Antibody recognition of a MORN repeat protein

A tryptophan on a strand of the target, a MORN repeat-containing protein from Actinomycetes, marked the site of a designed antibody Fv. Together with a methionine, a phenylalanine and a tyrosine, it formed a largely nonpolar patch beneath the light chain (LC), while the heavy chain (HC) lay alongside. All structures and binding outcomes described here came from computation, and none was measured.

Target sequence: MRTRARVGIVAAMATVLVGATSTAAYADYYTSGCRNAYNDSGGLDCWVMFWKDGIALGGGEFHAYGEHLFAYDSWADGRGVYVGATWWEGSYKHSNGFKLTSGANTSRTLDLGNIPEGTSVTFTSCQTDDGALLNCRTQTARA

Starting antibody: VH: QVQLVQSGAEVKKPGSSVKVSCKASGYTFNSYAMHWVRQAPGQGLEWIGYIAPSSGTTEYNQKFKDKATITADESTNTAYMELSSLRSEDTAVYYCARLDEDTQYWGQGTLVTVSS VL: DIQMTQSPSTLSASVGDRVTITCSASSSLIFVHWYQQKPGKAPKLLIYTTSRLASGVPARFSGSGSGTEFTLTISSLQPDDFATYYCHQLTILPFTFGQGTKVEVK

Computed backbone of the complex, before any changes:
């Protein structure tokens, strides 16, 4: 499953700053998809990727095998990527995630702990800018 | 129908330079980065760099930073790569390519031969 | 730089064989792409985002993997499949290729 859609007019805001040197790279679209998990029968891995001019800026993934989040960021200017997961075990809601803002060509993994097999997991990824979450997209993964 | 048509093969002497062109048609040139990839005879593929034509932003593999200069001319939908201070190890086929996630277009390749 | 290491570098096989090529990345990646290249031709996209077939690619090709380990499988090798195969990552600069795997007639 794959999705490609435009993100708002974030680039237009960057061009309004006449005479300023901007290192900001706002996505002009995102892609997302899910695939059957490697080494985890019945699991579903899902990812989100943010793009500008056909170049990946950053993104993240939920991995069913090992129940973890992965994010990477290719931009160095204090902007970054958020990844998060939410799931239910009975009436109990679980939530965990992180922001990756540590610089260009960096990545991070977060172990979510054991999630029961077959559990639906809401995976969310956003861009970040000065701590704010932007352009958030979700996927329904499965542990 | 997307096409990337490159300039013809070049034979150059060491110390000279060469400029390879890549003319794009069939899509909005400014909406996609143009990549350059090389392949020396009998060798694998190496990514050189890209240009985003709308902003002029370039990124280079560090290996080629002092060797290659990538430019684009939006008025002619043409990307260029200039190789300077040519040496025999620069002999290769050079490809331009639009490398989308699910769809890719490659030029036919330009052989650059550097010999004394 | 992320190193992409393919194994094996050369593989001798017969028509009908099941062929498996691996690609190991020095750091975790969300996905890789696979290319087929024949002599004198530009590379052709075969598999994108680890597991999805590019347009027009036969169903005997498949891809899988996650993290640092990725595989390309040809379920029953055909004469048209003797070629060189590359894995490639297109997300973390610089965009690196594997060194290639040549599949040749046994």

Numbering is sequential along each chain and follows no antibody convention. Antibody residues carry HC or LC, and unprefixed residues belong to the target. Each mutant was compared with the parent sequence, meaning the best design up to that point.

Mutant 1. HC Y32F was combined with LC I30P/I92R. HC Y32 had grazed R4 and D53, and LC I92 had rested on Y72. LC I30, in CDR-L1, had nestled among W47, M49, G60, E61, F70 and Y72, its backbone hydrogen-bonded to R35. When these replacements were modeled, the complex was greatly destabilized. No reliable pose emerged, and no single replacement could be blamed.

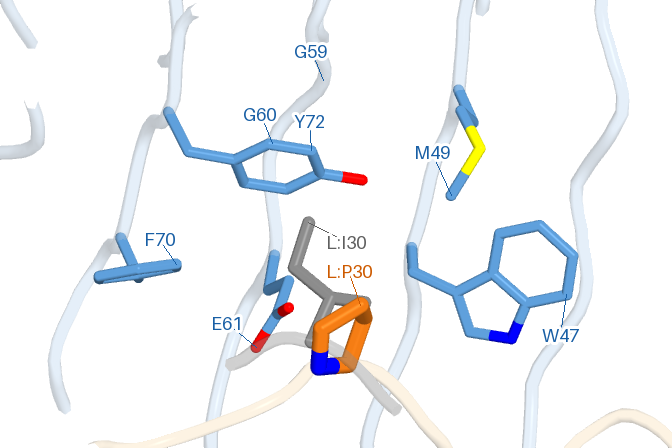
LC I30P beside W47, M49, F70 and Y72, with the old side chain gray, the new one orange and target residues blue. In every panel, a dashed line is a polar contact in that particular model; only those that persist from model to model count as bonds in the text.

Mutant 2. HC E101D shortened a CDR-H3 glutamate that had formed a salt bridge with R2, hydrogen-bonded to T31 and leaned on W51. Owing to this replacement, the predicted complex weakened sharply. The antibody could not be placed with confidence; in this background, the shorter acid may have reached its partners poorly.

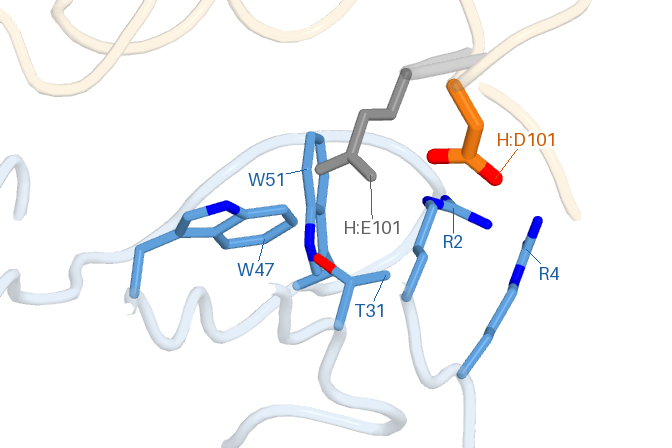
HC E101D laid onto the earlier design's pose, near R2, T31 and W51.

Mutant 3. HC T57K replaced a CDR-H2 threonine that had no lasting contact with the target. The mutant was predicted to be better able to bind and became the parent sequence. The lysine lay against W75, and LC T91 gained a backbone hydrogen bond to S74. Lysine's long methylene chain probably reached an indole ring that threonine could not.

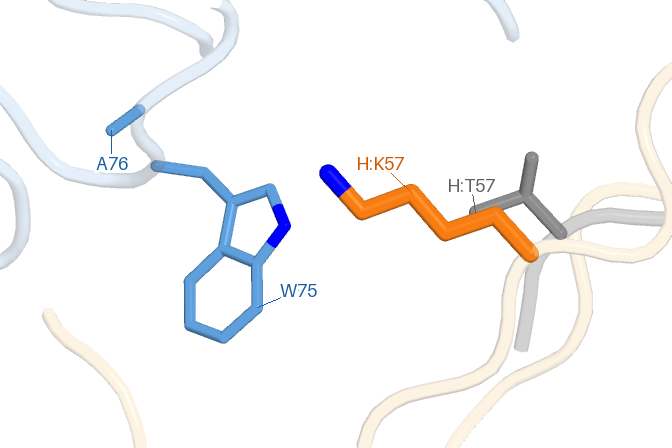
HC T57K beside W75 and A76.

Mutant 4. HC E101R reversed the charge of the glutamate that had paired with R2 and touched T31, W47 and W51. If the antibody took on this replacement, the prediction ran, its engagement would be severely impaired. No dependable pose was found. Repulsion from R2 and added bulk were plausible causes.

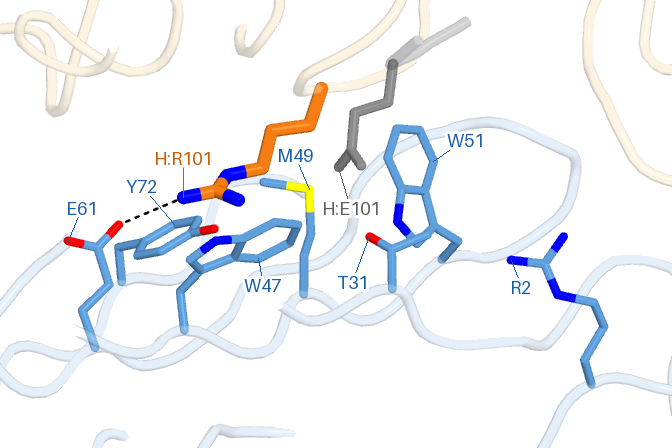
HC E101R with R2, T31, W47 and W51.

Mutant 5. HC E101D was paired with LC S51D in CDR-L2. The glutamate had contacted R2, T31, W47 and W51, while the serine had only brushed R35. The computed effect on engagement was negligible, and the parent sequence stayed. HC D101 kept only W51, and LC D51 still merely brushed R35. New packing of LC F31 on W51 and LC T91 on A56 may have offset the losses.

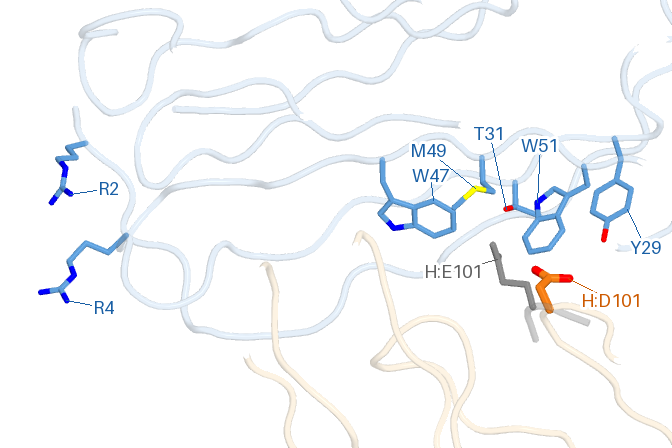
HC E101D with R2, T31, W47 and W51.

Mutant 6. HC D100T, at a CDR-H3 position without a stable partner, accompanied LC S51D, at the serine bordering R35. With these replacements, predicted affinity rose, and both were carried forward. LC D51 now formed a salt bridge with R35, whose hydrogen bond moved from the backbone of LC I30 to that of LC T49. HC T100 skimmed R4, Y29 and G54. The ion pair was a likely contributor, although neither replacement was tested alone.

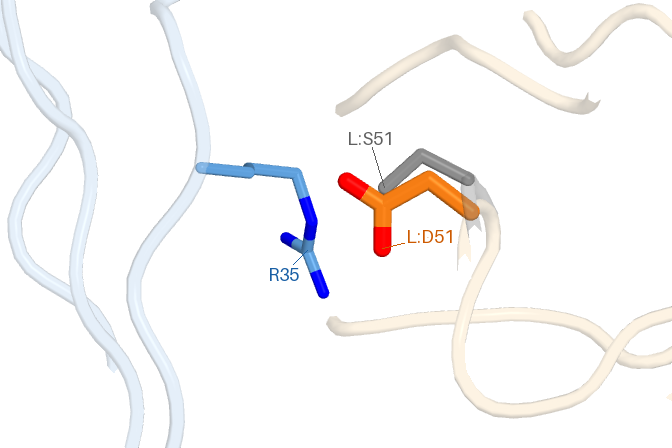
LC S51D beside R35.

Mutant 7. HC L99Y/E101Y came with LC S28Q. HC L99 had grazed G54, HC E101 had engaged R2, T31 and W51, and LC S28 had rested on F70. When the set was modeled, the complex was strongly destabilized. HC Y101 lay against Y29, T31 and W51, and LC Q28 added a hydrogen bond to H68. However, the CDR-H3 salt bridges to R2 and R4 vanished, including those of HC D102, and the new contacts apparently could not compensate.

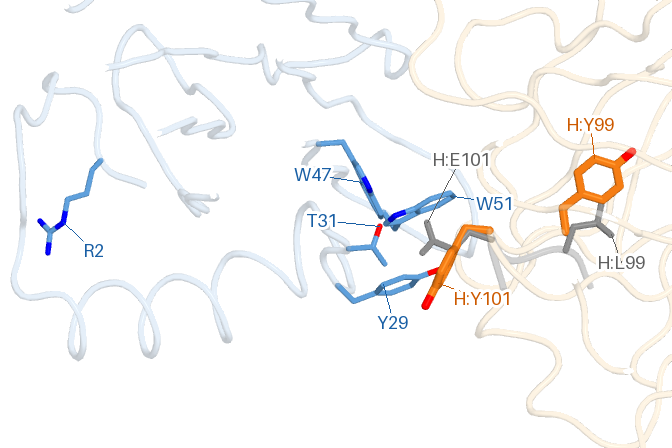
HC L99Y/E101Y with R2, Y29, T31 and W51.

Mutant 8. LC I30H/Y48E/R52W replaced the isoleucine on W47, G60, E61 and F70, a framework tyrosine on R2, and a CDR-L2 arginine near M1 and R2. Owing to these replacements, the modeled complex weakened. LC H30 hydrogen-bonded to E61, LC E48 paired with R4, and LC W52 lay over R2 and R4. HC E101 traded its bonds to R2 and T31 for R6 and Y29. Either that rearrangement or a polar ring in the nonpolar patch could have been costly.

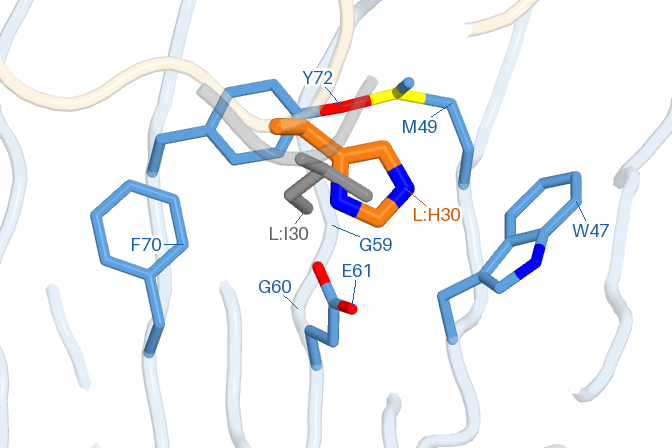
LC I30H among W47, M49, E61 and Y72.

Mutant 9. HC Y50R/T100A was joined by LC L93K. HC Y50 had covered I55, HC T100 had skimmed R4, Y29 and G54, and the LC L93 backbone had hydrogen-bonded to N105. The mutant was expected to be far less able to bind. Its pose was uncertain, though a charge beside the nonpolar I55 was one possible liability.

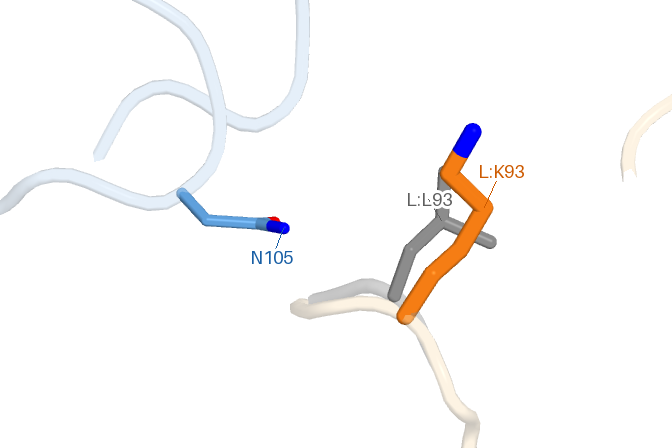
LC L93K laid onto the earlier design's pose, beside N105.

Mutant 10. HC A52P changed a CDR-H2 alanine that had sat against D53. If the antibody adopted this proline, its engagement was predicted to be impaired. The proline still sat against D53, so the contacts did not explain the loss; its ring may have strained the loop.

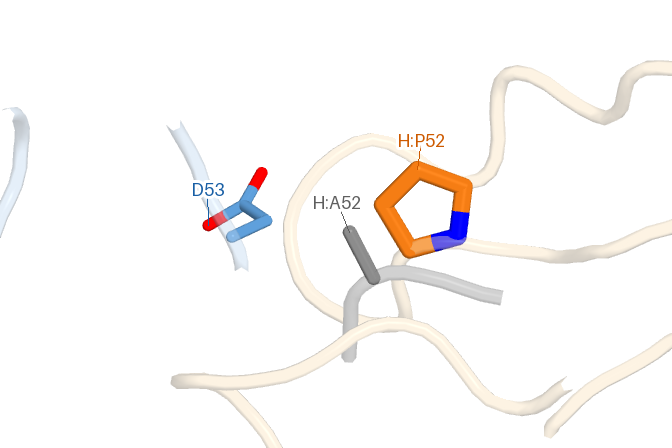
HC A52P beside D53.

Mutant 11. HC Y50E/D102Y was combined with LC L93Y. HC Y50 had covered I55, HC D102 had paired with R2 and R4, and LC L93 had bonded to N105 through its backbone. The computed effect was a large reduction in engagement. The pose shifted, HC E50 only grazed I55 and W75, HC Y102 found no steady partner, and HC E101 lost its bridge to R2. These losses probably outweighed the new packing of LC Y93 against S74, W75 and N105.

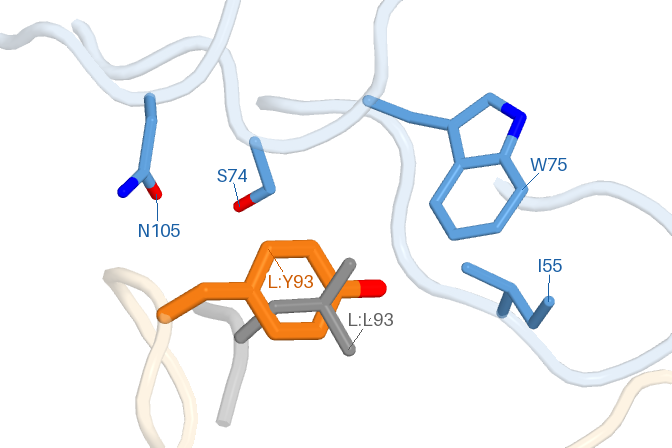
LC L93Y with I55, S74, W75 and N105.

Mutant 12. HC N30T in CDR-H1 accompanied LC I92R/F95Y in CDR-L3. LC I92 had rested on Y72, while HC N30 and LC F95 had lightly touched D53 and I55, respectively. With these replacements, predicted affinity rose, and all three entered the parent sequence. LC R92 stayed on Y72 and added a hydrogen bond to S107, whereas the other two remained marginal. Arginine's nonpolar stem and polar tip offered the likeliest explanation, but its contribution was not isolated.

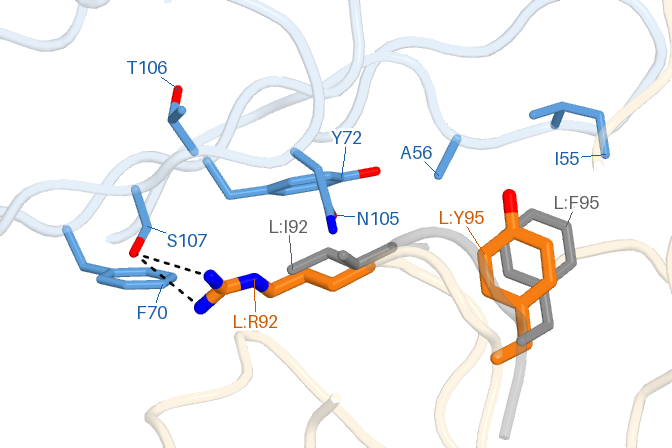
LC I92R/F95Y with I55, Y72 and S107.

Mutant 13. HC Y32F/E101D came with LC I30P. HC Y32 had brushed D53 and G54, HC E101 had hydrogen-bonded to T31 and W51, and LC I30 had filled the W47 patch. When these replacements were modeled, the complex was destabilized. HC D101 exchanged those hydrogen bonds for salt bridges with R2 and R4. LC P30 gained a backbone bond to R35 but lost G59, G60, F70 and Y72, suggesting a poorer fit.

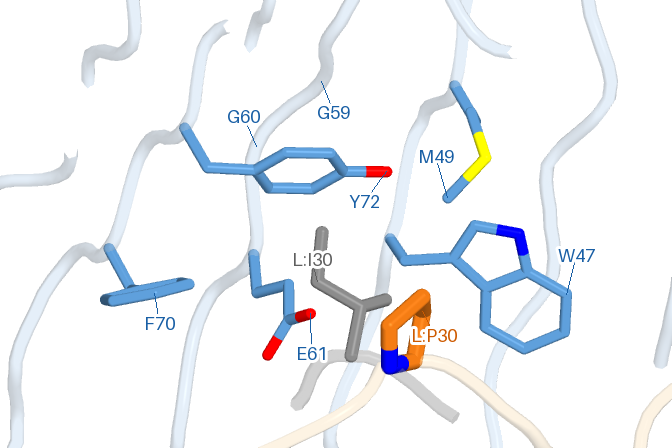
LC I30P among W47, M49, E61, F70 and Y72.

Mutant 14. HC Y32F/A52S/E101D altered the tyrosine near D53 and G54, the alanine against D53, and the glutamate bonded to T31 and W51. The predicted complex stayed about as strong as before, and the parent sequence was retained. HC S52 barely reached D53, but HC S54 gained a hydrogen bond to it. HC D101 kept the T31 bond and paired with R4, which may explain why aspartate was tolerated here.

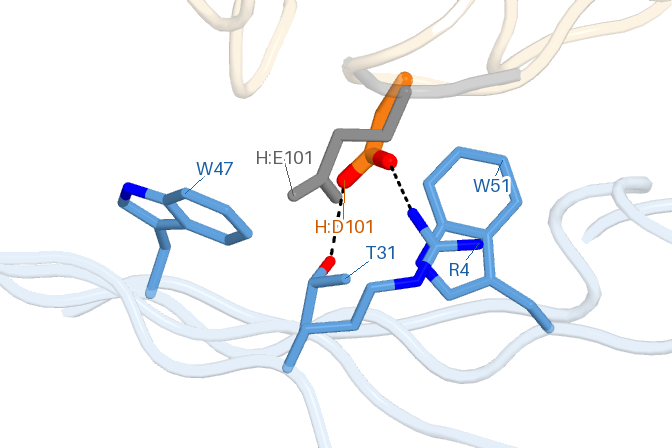
HC E101D with R4, T31, W47 and W51.

Mutant 15. HC E101D and LC I30P replaced the glutamate on T31 and W51 and the isoleucine in the W47 patch. This mutant was predicted to be less able to bind. HC D101 bonded to R2, R4 and Y29, while LC P30 lost W47, G59, G60 and F70. Since mutant 14 had tolerated the aspartate, albeit with other replacements, the proline's reduced coverage was the likelier cause.

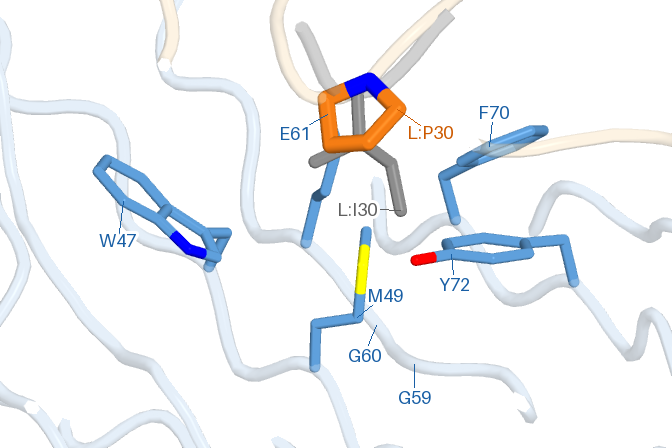
LC I30P with W47, M49, G60, F70 and Y72.

The best design overall was mutant 12, carrying HC N30T/T57K/D100T and LC S51D/I92R/F95Y. It was predicted to bind far better than the starting antibody, with a confidently modeled interface.

Final antibody: VH: QVQLVQSGAEVKKPGSSVKVSCKASGYTFTSYAMHWVRQAPGQGLEWIGYIAPSSGKTEYNQKFKDKATITADESTNTAYMELSSLRSEDTAVYYCARLTEDTQYWGQGTLVTVSS VL: DIQMTQSPSTLSASVGDRVTITCSASSSLIFVHWYQQKPGKAPKLLIYTTDRLASGVPARFSGSGSGTEFTLTISSLQPDDFATYYCHQLTRLPYTFGQGTKVEVK

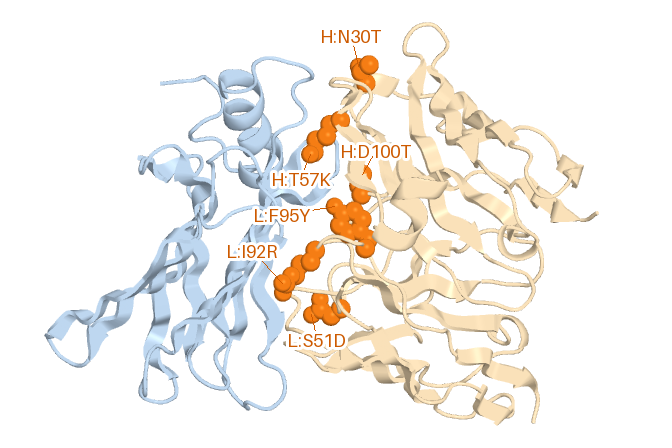
The final complex, with the target pale blue, the antibody pale orange and side chains that differ from the start as orange spheres.

The predictions favored a nonpolar core, with LC I30 and LC F31 covering W47 and M49 and the aromatic HC Y50 on I55. Around it they favored matched polar groups: glutamate at HC 101 for T31 and W51, aspartate at LC 51 for R35, and arginine at LC 92 across Y72 to S107, although the last two were adopted only alongside other replacements. Backbone hydrogen bonds tied HC A33 to D53, LC T91 to Y72 and LC L93 to N105. Lysine at HC 57 helped on its own, though its W75 contact was not a feature of the final interface.

The predictions disfavored proline at HC 52 and arginine at HC 101, where aspartate was at best tolerated. Combinations containing proline or histidine at LC 30, tyrosine at HC 101, or either charge at HC 50 also fared poorly.